# Binding the sheet of a cation efflux protein's cytoplasmic domain

The surface covered by this binder is a β-sheet in the cytoplasmic domain of a bacterial cation efflux protein. It offers an exposed strand edge and a largely hydrophobic face bordered by glutamates. The 81-residue minibinder pairs its own strand with that edge and lays its third helix across the face.

Target sequence: MIDGIRELAADVPAIERVHEVLTMHMGPDFLLVNISVKFAPGTVAADMEAAIAGLDARIKGSYPEARRIFVEAEGRAGA

Starting binder sequence: SLKEILKEMEKFLNDDTLTAKDYEEFEKKLEKKLNSYFKKNGGSFEFSKDSDGKYSERMIRMFRRMLKELFEFLKEFEKNQ

Predicted complex (target, then binder):
Amino acid sequence: MIDGIRELAADVPAIERVHEVLTMHMGPDFLLVNISVKFAPGTVAADMEAAIAGLDARIKGSYPEARRIFVEAEGRAGA
Amino acid sequence: SLKEILKEMEKFLNDDTLTAKDYEEFEKKLEKKLNSYFKKNGGSFEFSKDSDGKYSERMIRMFRRMLKELFEFLKEFEKNQ
Repeated sequence: MIDGIRELAADVPAIERVHEVLTMHMGPDFLLVNISVKFAPGTVAADMEAAIAGLDARIKGSYPEARRIFVEAEGRAGA
Repeated sequence: SLKEILKEMEKFLNDDTLTAKDYEEFEKKLEKKLNSYFKKNGGSFEFSKDSDGKYSERMIRMFRRMLKELFEFLKEFEKNQ
């Protein structure tokens, strides 16, 4: 599950790096997902919002139980 | 009971002096209690993360956000029992 979610996020062009993925699964029907990412330099807010919306849709497509998905743009790792 | 678990979650969320070790311990404790509760009702509960179990500042922030959402969900779940 986490590896699949990480792969989906890594496939988003605007996302340069996936830092952490945290899940809480109340089986079978309720999954919470939180993903920390770094967006590519120069990505404007509107493009970040579009990328997050697209990622949300793809995760829910693969994991219909994902009721809440949080994507955090806190990606200045090492900076 | 779920009410007791909710009280523990609320106390944890309102405490701003907690260390990374406290988060590691609470994660384990909460998972055991929620899993025990949900097993009685035909379900399960699991935390998962892609780190070695240590809590960085980023992971603490992520965990707290998710814990707040879990808290609200469990309150509604208990109310609608």

All structures and outcomes here are computed from predicted interfaces, not measured. Each variant mutates the binder, starting from the best design so far, and is compared with that design.

## The helix beside the acidic border

Binder Arg61 forms a salt bridge with target Glu72, and p.Arg61Tyr replaces it with an aromatic residue. This variant is predicted to bind no differently. Tyrosine rests against Glu72 without pairing charges, which suggests that the bridge is dispensable. The starting design stays.

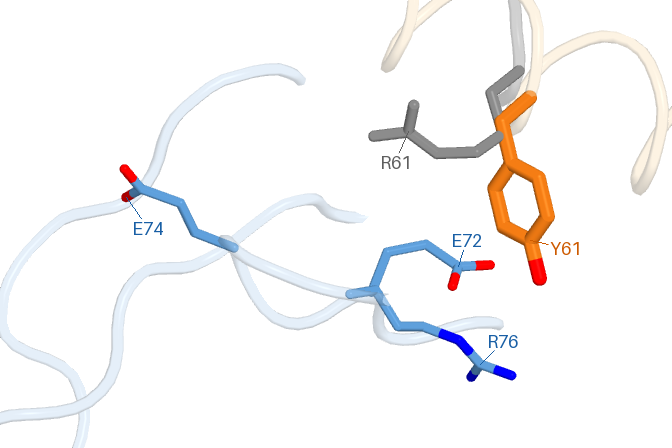
The p.Arg61Tyr site, with the old side chain in gray, the new one in orange, and target Glu72, Glu74 and Arg76 in blue. Throughout, dashed lines are the polar contacts of just the one model drawn; only those that persist from model to model count as bonds in the text.

Next door, p.Met62Leu changes a residue that touches target Glu20, Leu22, Asn34, Ile35 and Ser36, with a backbone hydrogen bond to Asn34. The prediction places it below the best design so far. Leucine loses Ile35 and the hydrogen bond, and nearby helix residues also shed contacts. Its shorter, branched side chain probably fits less well than flexible methionine.

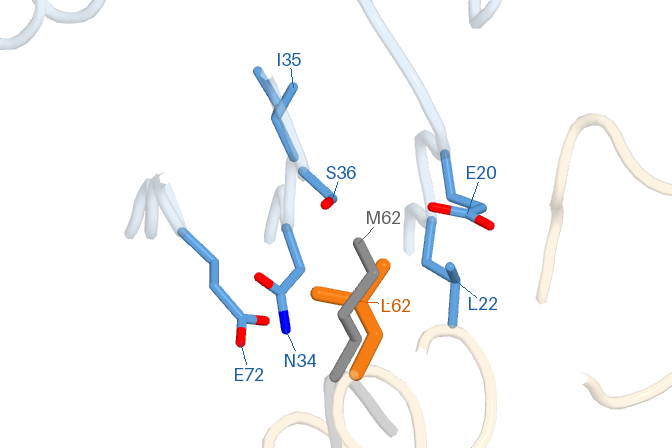
The p.Met62Leu site among target Glu20, Leu22, Asn34, Ile35 and Ser36.

With p.Arg61Met, the arginine that pairs with target Glu72 becomes nonpolar. The mutation is predicted to be neutral for binding and is not kept. Methionine finds no lasting contact with the target, so this position appears to contribute little.

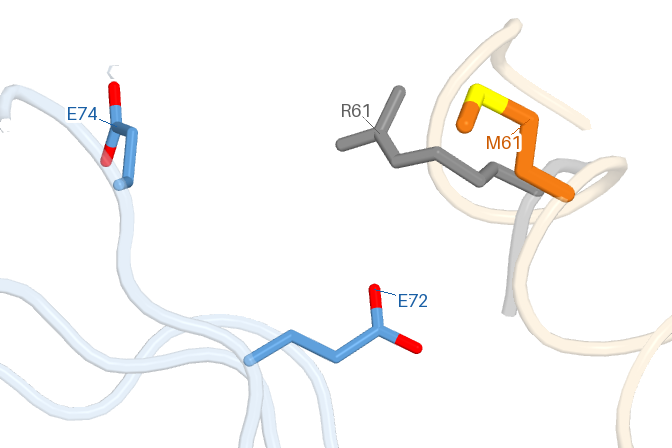
The p.Arg61Met site beside target Glu72 and Glu74.

The mutation p.Arg58Val shortens a side chain that lies against target His19 and Ser36 and forms a salt bridge with Glu20. We would expect weaker binding from this variant. Valine only grazes the target, and the bridge from binder Arg61 to target Glu72 also disappears. A small hydrophobic residue seems to lack the reach and polarity that suit this patch.

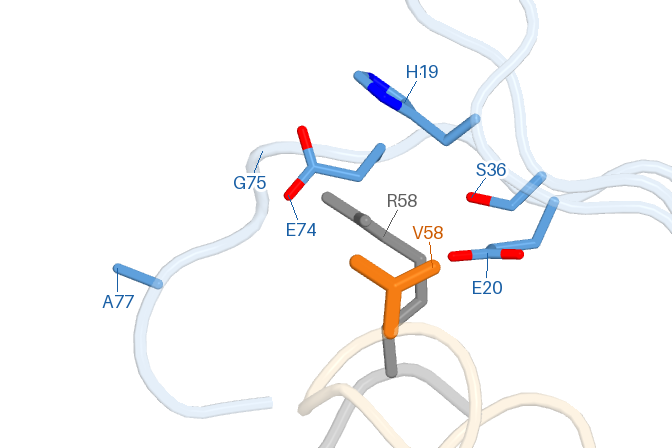
The p.Arg58Val site with target His19, Glu20, Ser36 and Glu74.

## The sheet face and its margins

Binder Glu69 forms a salt bridge with target Arg68 and touches target Phe70; p.Glu69Ala trims its side chain to a methyl group. The computed verdict is improved binding, and Ala69 is carried forward. Alanine gives up the bridge, keeps Phe70 and adds target Leu32. Holding a carboxylate beside hydrophobic residues may cost more in lost hydration than the salt bridge repays.

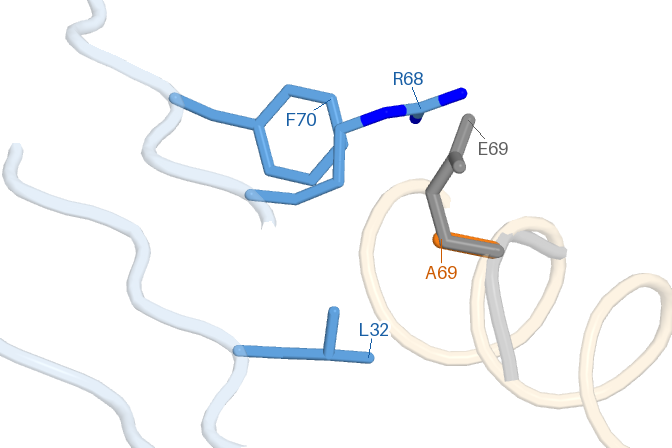
The p.Glu69Ala site with target Leu32, Arg68 and Phe70.

The variant p.Ser48His/p.Phe73His alters both strand and helix. Binder Ser48 makes a backbone hydrogen bond with target Thr23, while binder Phe73 lies against target Met26 and Phe30. The modelled interface binds worse, and both mutations are dropped. His48 keeps the backbone bond and touches target Ile2, but His73 retains only Phe30. The backbone bond from binder Ser44 to target Gly27 goes too, as does the contact of binder Phe38 with target Met26. This end of the interface may loosen, though neither mutation can be singled out.

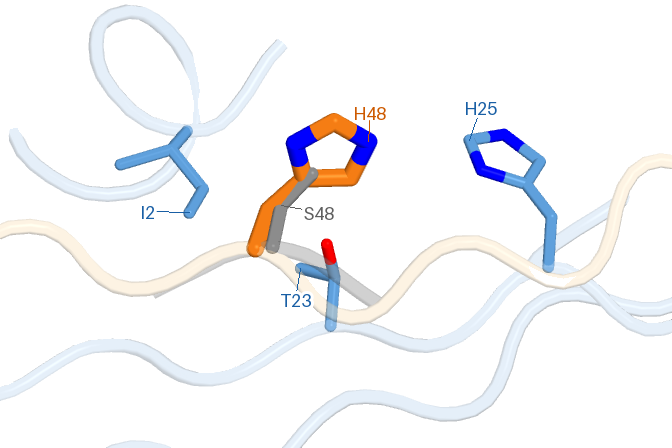
The p.Ser48His site with target Ile2, Thr23 and His25.

In p.Arg65Phe, a ring replaces an arginine that touches target Phe70 and forms a salt bridge with target Glu72. The calculation ranks it below the best design so far. Phenylalanine keeps only the Phe70 contact. Arginine probably suits this boundary because its hydrocarbon stem can meet the target's ring while its charged tip meets the acid.

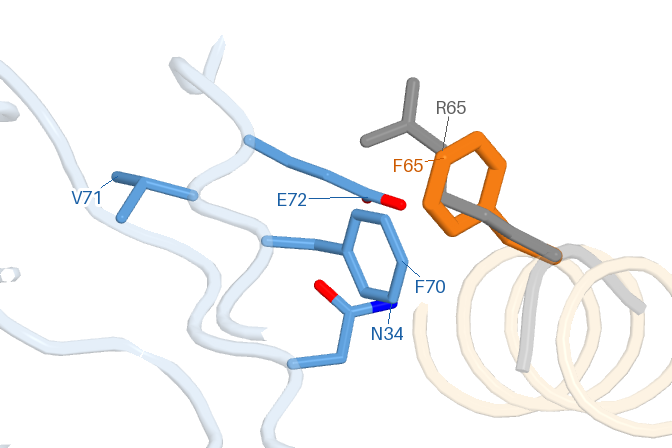
The p.Arg65Phe site with target Asn34, Phe70, Val71 and Glu72.

Binder Arg61 now forms salt bridges with target Glu72 and Glu74, and p.Arg61Gly removes its side chain altogether. The predicted effect on binding is neutral, so arginine stays. Glycine scarcely reaches Glu72. As with tyrosine and methionine, the lost charge pairing seems to matter little, perhaps because water competes well for these charges.

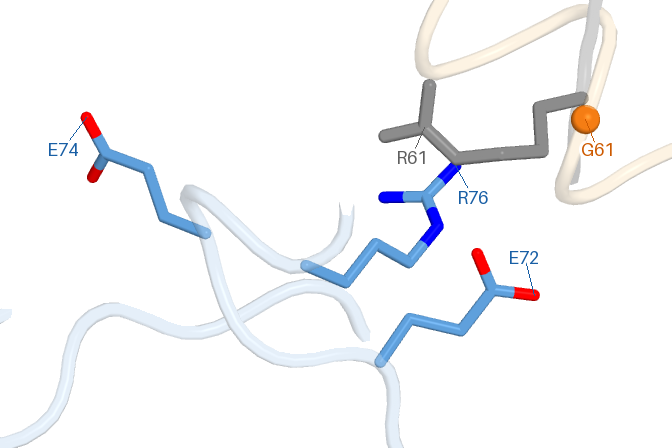
The p.Arg61Gly site with target Glu72, Glu74 and Arg76.

The variant p.Met66Leu/p.Phe73His changes two helix residues. Binder Met66 sits centrally, against target Leu22, Thr23, Met24, Leu32, Val33, Asn34 and Phe70, while binder Phe73 meets target Met26 and Phe30. We would expect stronger binding here, and both mutations are carried forward. The new residues keep the same partners, and binder Leu67 gains contact with target Met24. Leucine may fill this site with less flexibility to lose on binding, but the contacts say little about the cause, and neither mutation is tested alone.

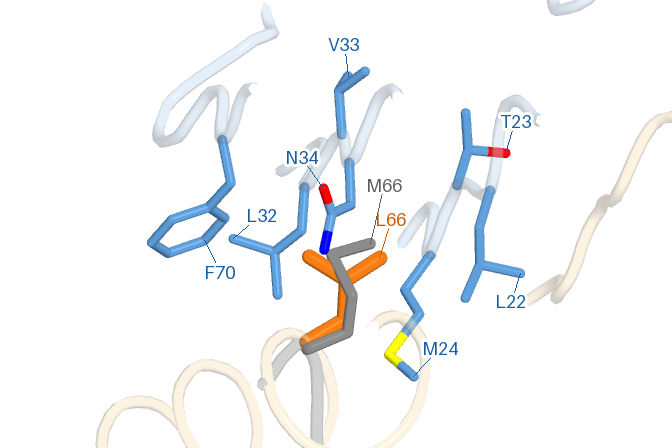
The p.Met66Leu site among target Leu22, Met24, Leu32, Asn34 and Phe70.

## The loops flanking the binder's strand

Binder Gly43 makes only glancing contact with target Gly27, and p.Gly43Arg gives it a long, charged side chain. The predicted result is unaffected binding, so glycine stays. Arginine merely brushes target Met26, Gly27 and Asp29, forming no salt bridge with the aspartate. The position is probably too peripheral to offer much.

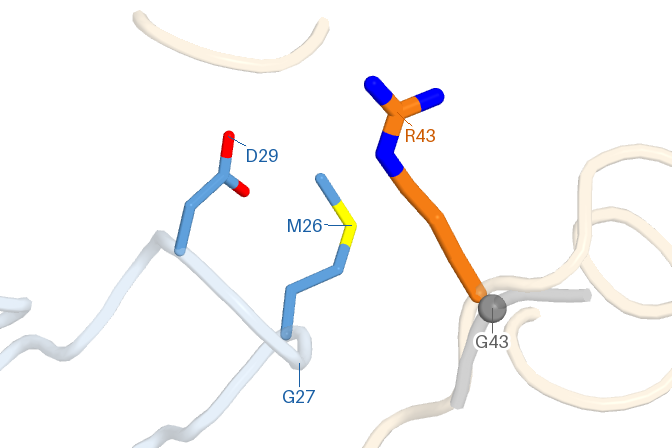
The p.Gly43Arg site near target Met26, Gly27 and Asp29.

Toward the strand's other end lie the sites of p.Ser48Glu/p.Asp50Ser. Binder Ser48 pairs with the backbone of target Thr23. Binder Asp50 forms a salt bridge with target Arg6, hydrogen bonds to the backbone of target Val21, and touches target Ile2 and Glu20. In the model, this variant binds no differently, and it is not kept. The bonds to the target backbone survive, Glu48 touches Ile2, and Ser50 hydrogen bonds to Arg6 and Glu20. These contacts may offset the loss of the Arg6 bridge and of the bridge from binder Arg58 to target Glu20.

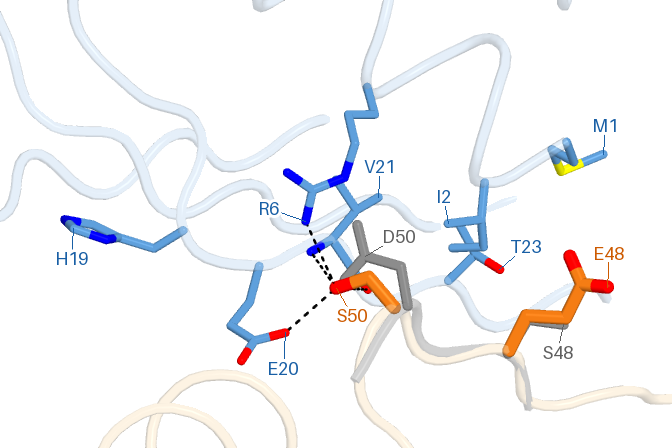
The p.Ser48Glu/p.Asp50Ser sites with target Ile2, Arg6, Glu20, Val21 and Thr23.

## The helix over target Ser36

The mutation p.Arg58Glu reverses a charge. Binder Arg58 currently touches target His19, hydrogen bonds to target Ser36 and forms salt bridges with target Glu20 and Glu74. The prediction puts this variant below the best design so far. Glutamate loses those interactions and sits close to the like-charged Glu74. Repulsion probably contributes, although the valine result suggests that losing arginine's contacts is costly in itself.

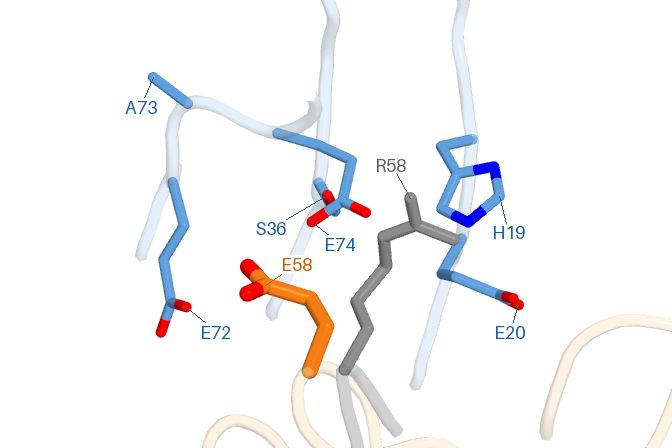
The p.Arg58Glu site with target His19, Glu20, Ser36 and Glu74.

Now p.Met62Leu is applied to a helix carrying Leu66, Ala69 and His73. Methionine still touches target Glu20, Leu22, Asn34, Ile35 and Ser36. The mutation is predicted to be severely detrimental to binding. Leucine keeps the backbone hydrogen bond to Asn34 this time and reaches target Glu72, but loses Leu22 and Ile35. The Ile35 contact disappears in both backgrounds, which suggests that methionine's length and shape matter.

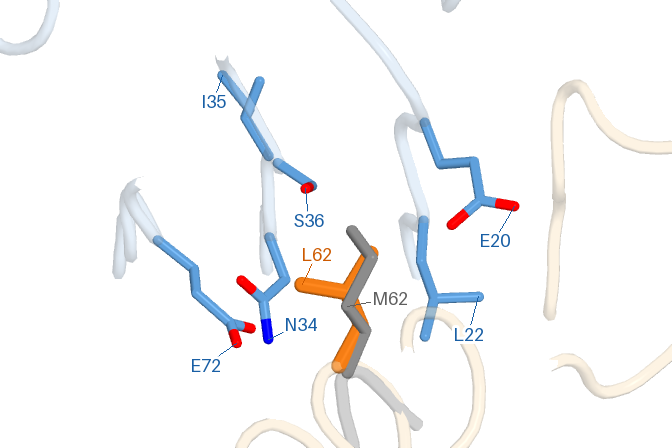
The p.Met62Leu site with target Glu20, Leu22, Asn34, Ile35, Ser36 and Glu72.

## The paired strand and the adjoining core

Binder Glu46 meets target His25 through a hydrogen bond between backbones, and p.Glu46Leu makes its side chain hydrophobic. We would expect binding on par with the best design so far, and glutamate stays. Leucine preserves the bond, as is reasonable for an interaction that involves no side-chain atoms.

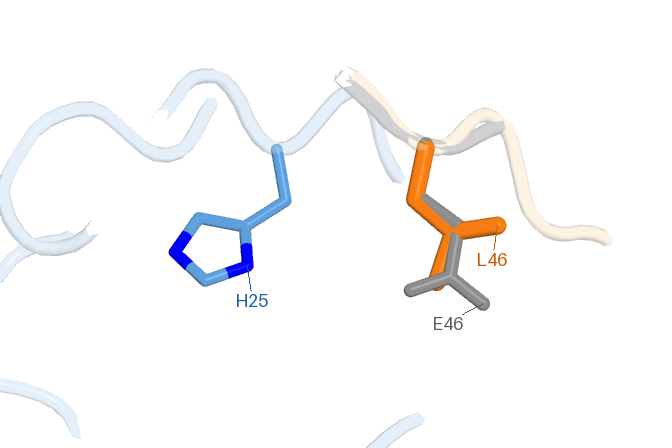
The p.Glu46Leu site beside target His25.

One residue along, p.Phe47Val shrinks a side chain that rests on target Met24. The computed outcome is improved binding, and Val47 is carried forward. Valine only skims target Leu22, Thr23 and Met24. Binder Met62 gains target Val21, while binder Arg58 loses its salt bridge to target Glu20. These contacts do not clearly explain the gain; valine's preference for β-strands, or relief of crowding, may help.

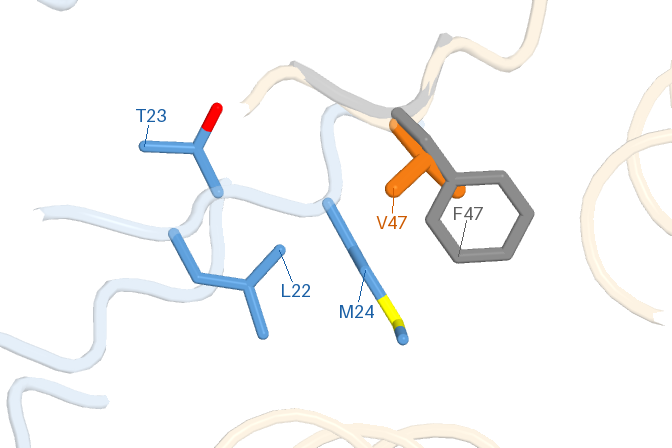
The p.Phe47Val site with target Leu22, Thr23 and Met24.

The mutation p.Leu66Gln places an amide where leucine touches target Leu22, Thr23, Met24, Leu32, Val33, Asn34 and Phe70. This interface is predicted to bind far worse. Glutamine hydrogen bonds to the backbones of Leu22 and Leu32 but no longer sits snugly against Thr23, Leu32 or Val33. The new bonds probably cannot repay the lost packing and the cost of burying a polar group.

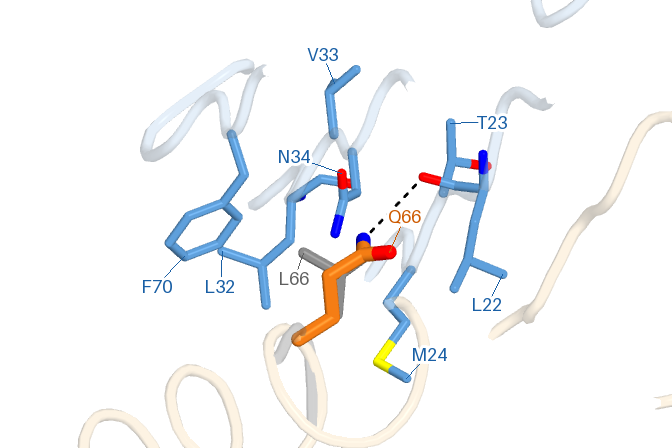
The p.Leu66Gln site among target Leu22, Met24, Leu32, Asn34 and Phe70.

## The interface as a whole

The best design overall carries p.Phe47Val/p.Met66Leu/p.Glu69Ala/p.Phe73His. It is predicted to bind far better than the starting design, and its interface is modelled with confidence.

Final binder sequence: SLKEILKEMEKFLNDDTLTAKDYEEFEKKLEKKLNSYFKKNGGSFEVSKDSDGKYSERMIRMFRRLLKALFEHLKEFEKNQ

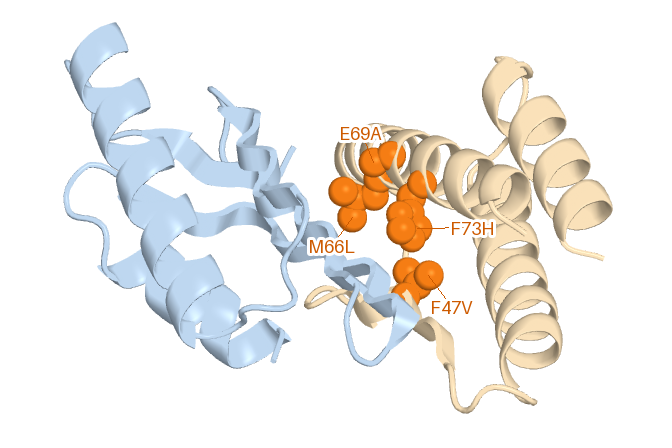
The final complex, with the target in pale blue, the binder in pale orange and the side chains that differ from the start as orange spheres.

Along the sheet edge, the predictions favor a binder whose residues 44, 46, 48 and 50 pair by backbone with target Gly27, His25, Thr23 and Val21. Side chains there have some freedom, and valine is preferred to phenylalanine at binder position 47. Binder positions 43, 46 and 61 tolerate the substitutions tried.

On the binder's helix, the predictions favor methionine at 62, a hydrophobic residue such as leucine at 66, and alanine over glutamate at 69. Histidine at 73 is supported only alongside Leu66. Arginines at 58 and 65 suit the target's acidic border. The changes to avoid, by these predictions, are a short or acidic residue at 58, leucine at 62, phenylalanine at 65, and a polar side chain such as glutamine buried at 66.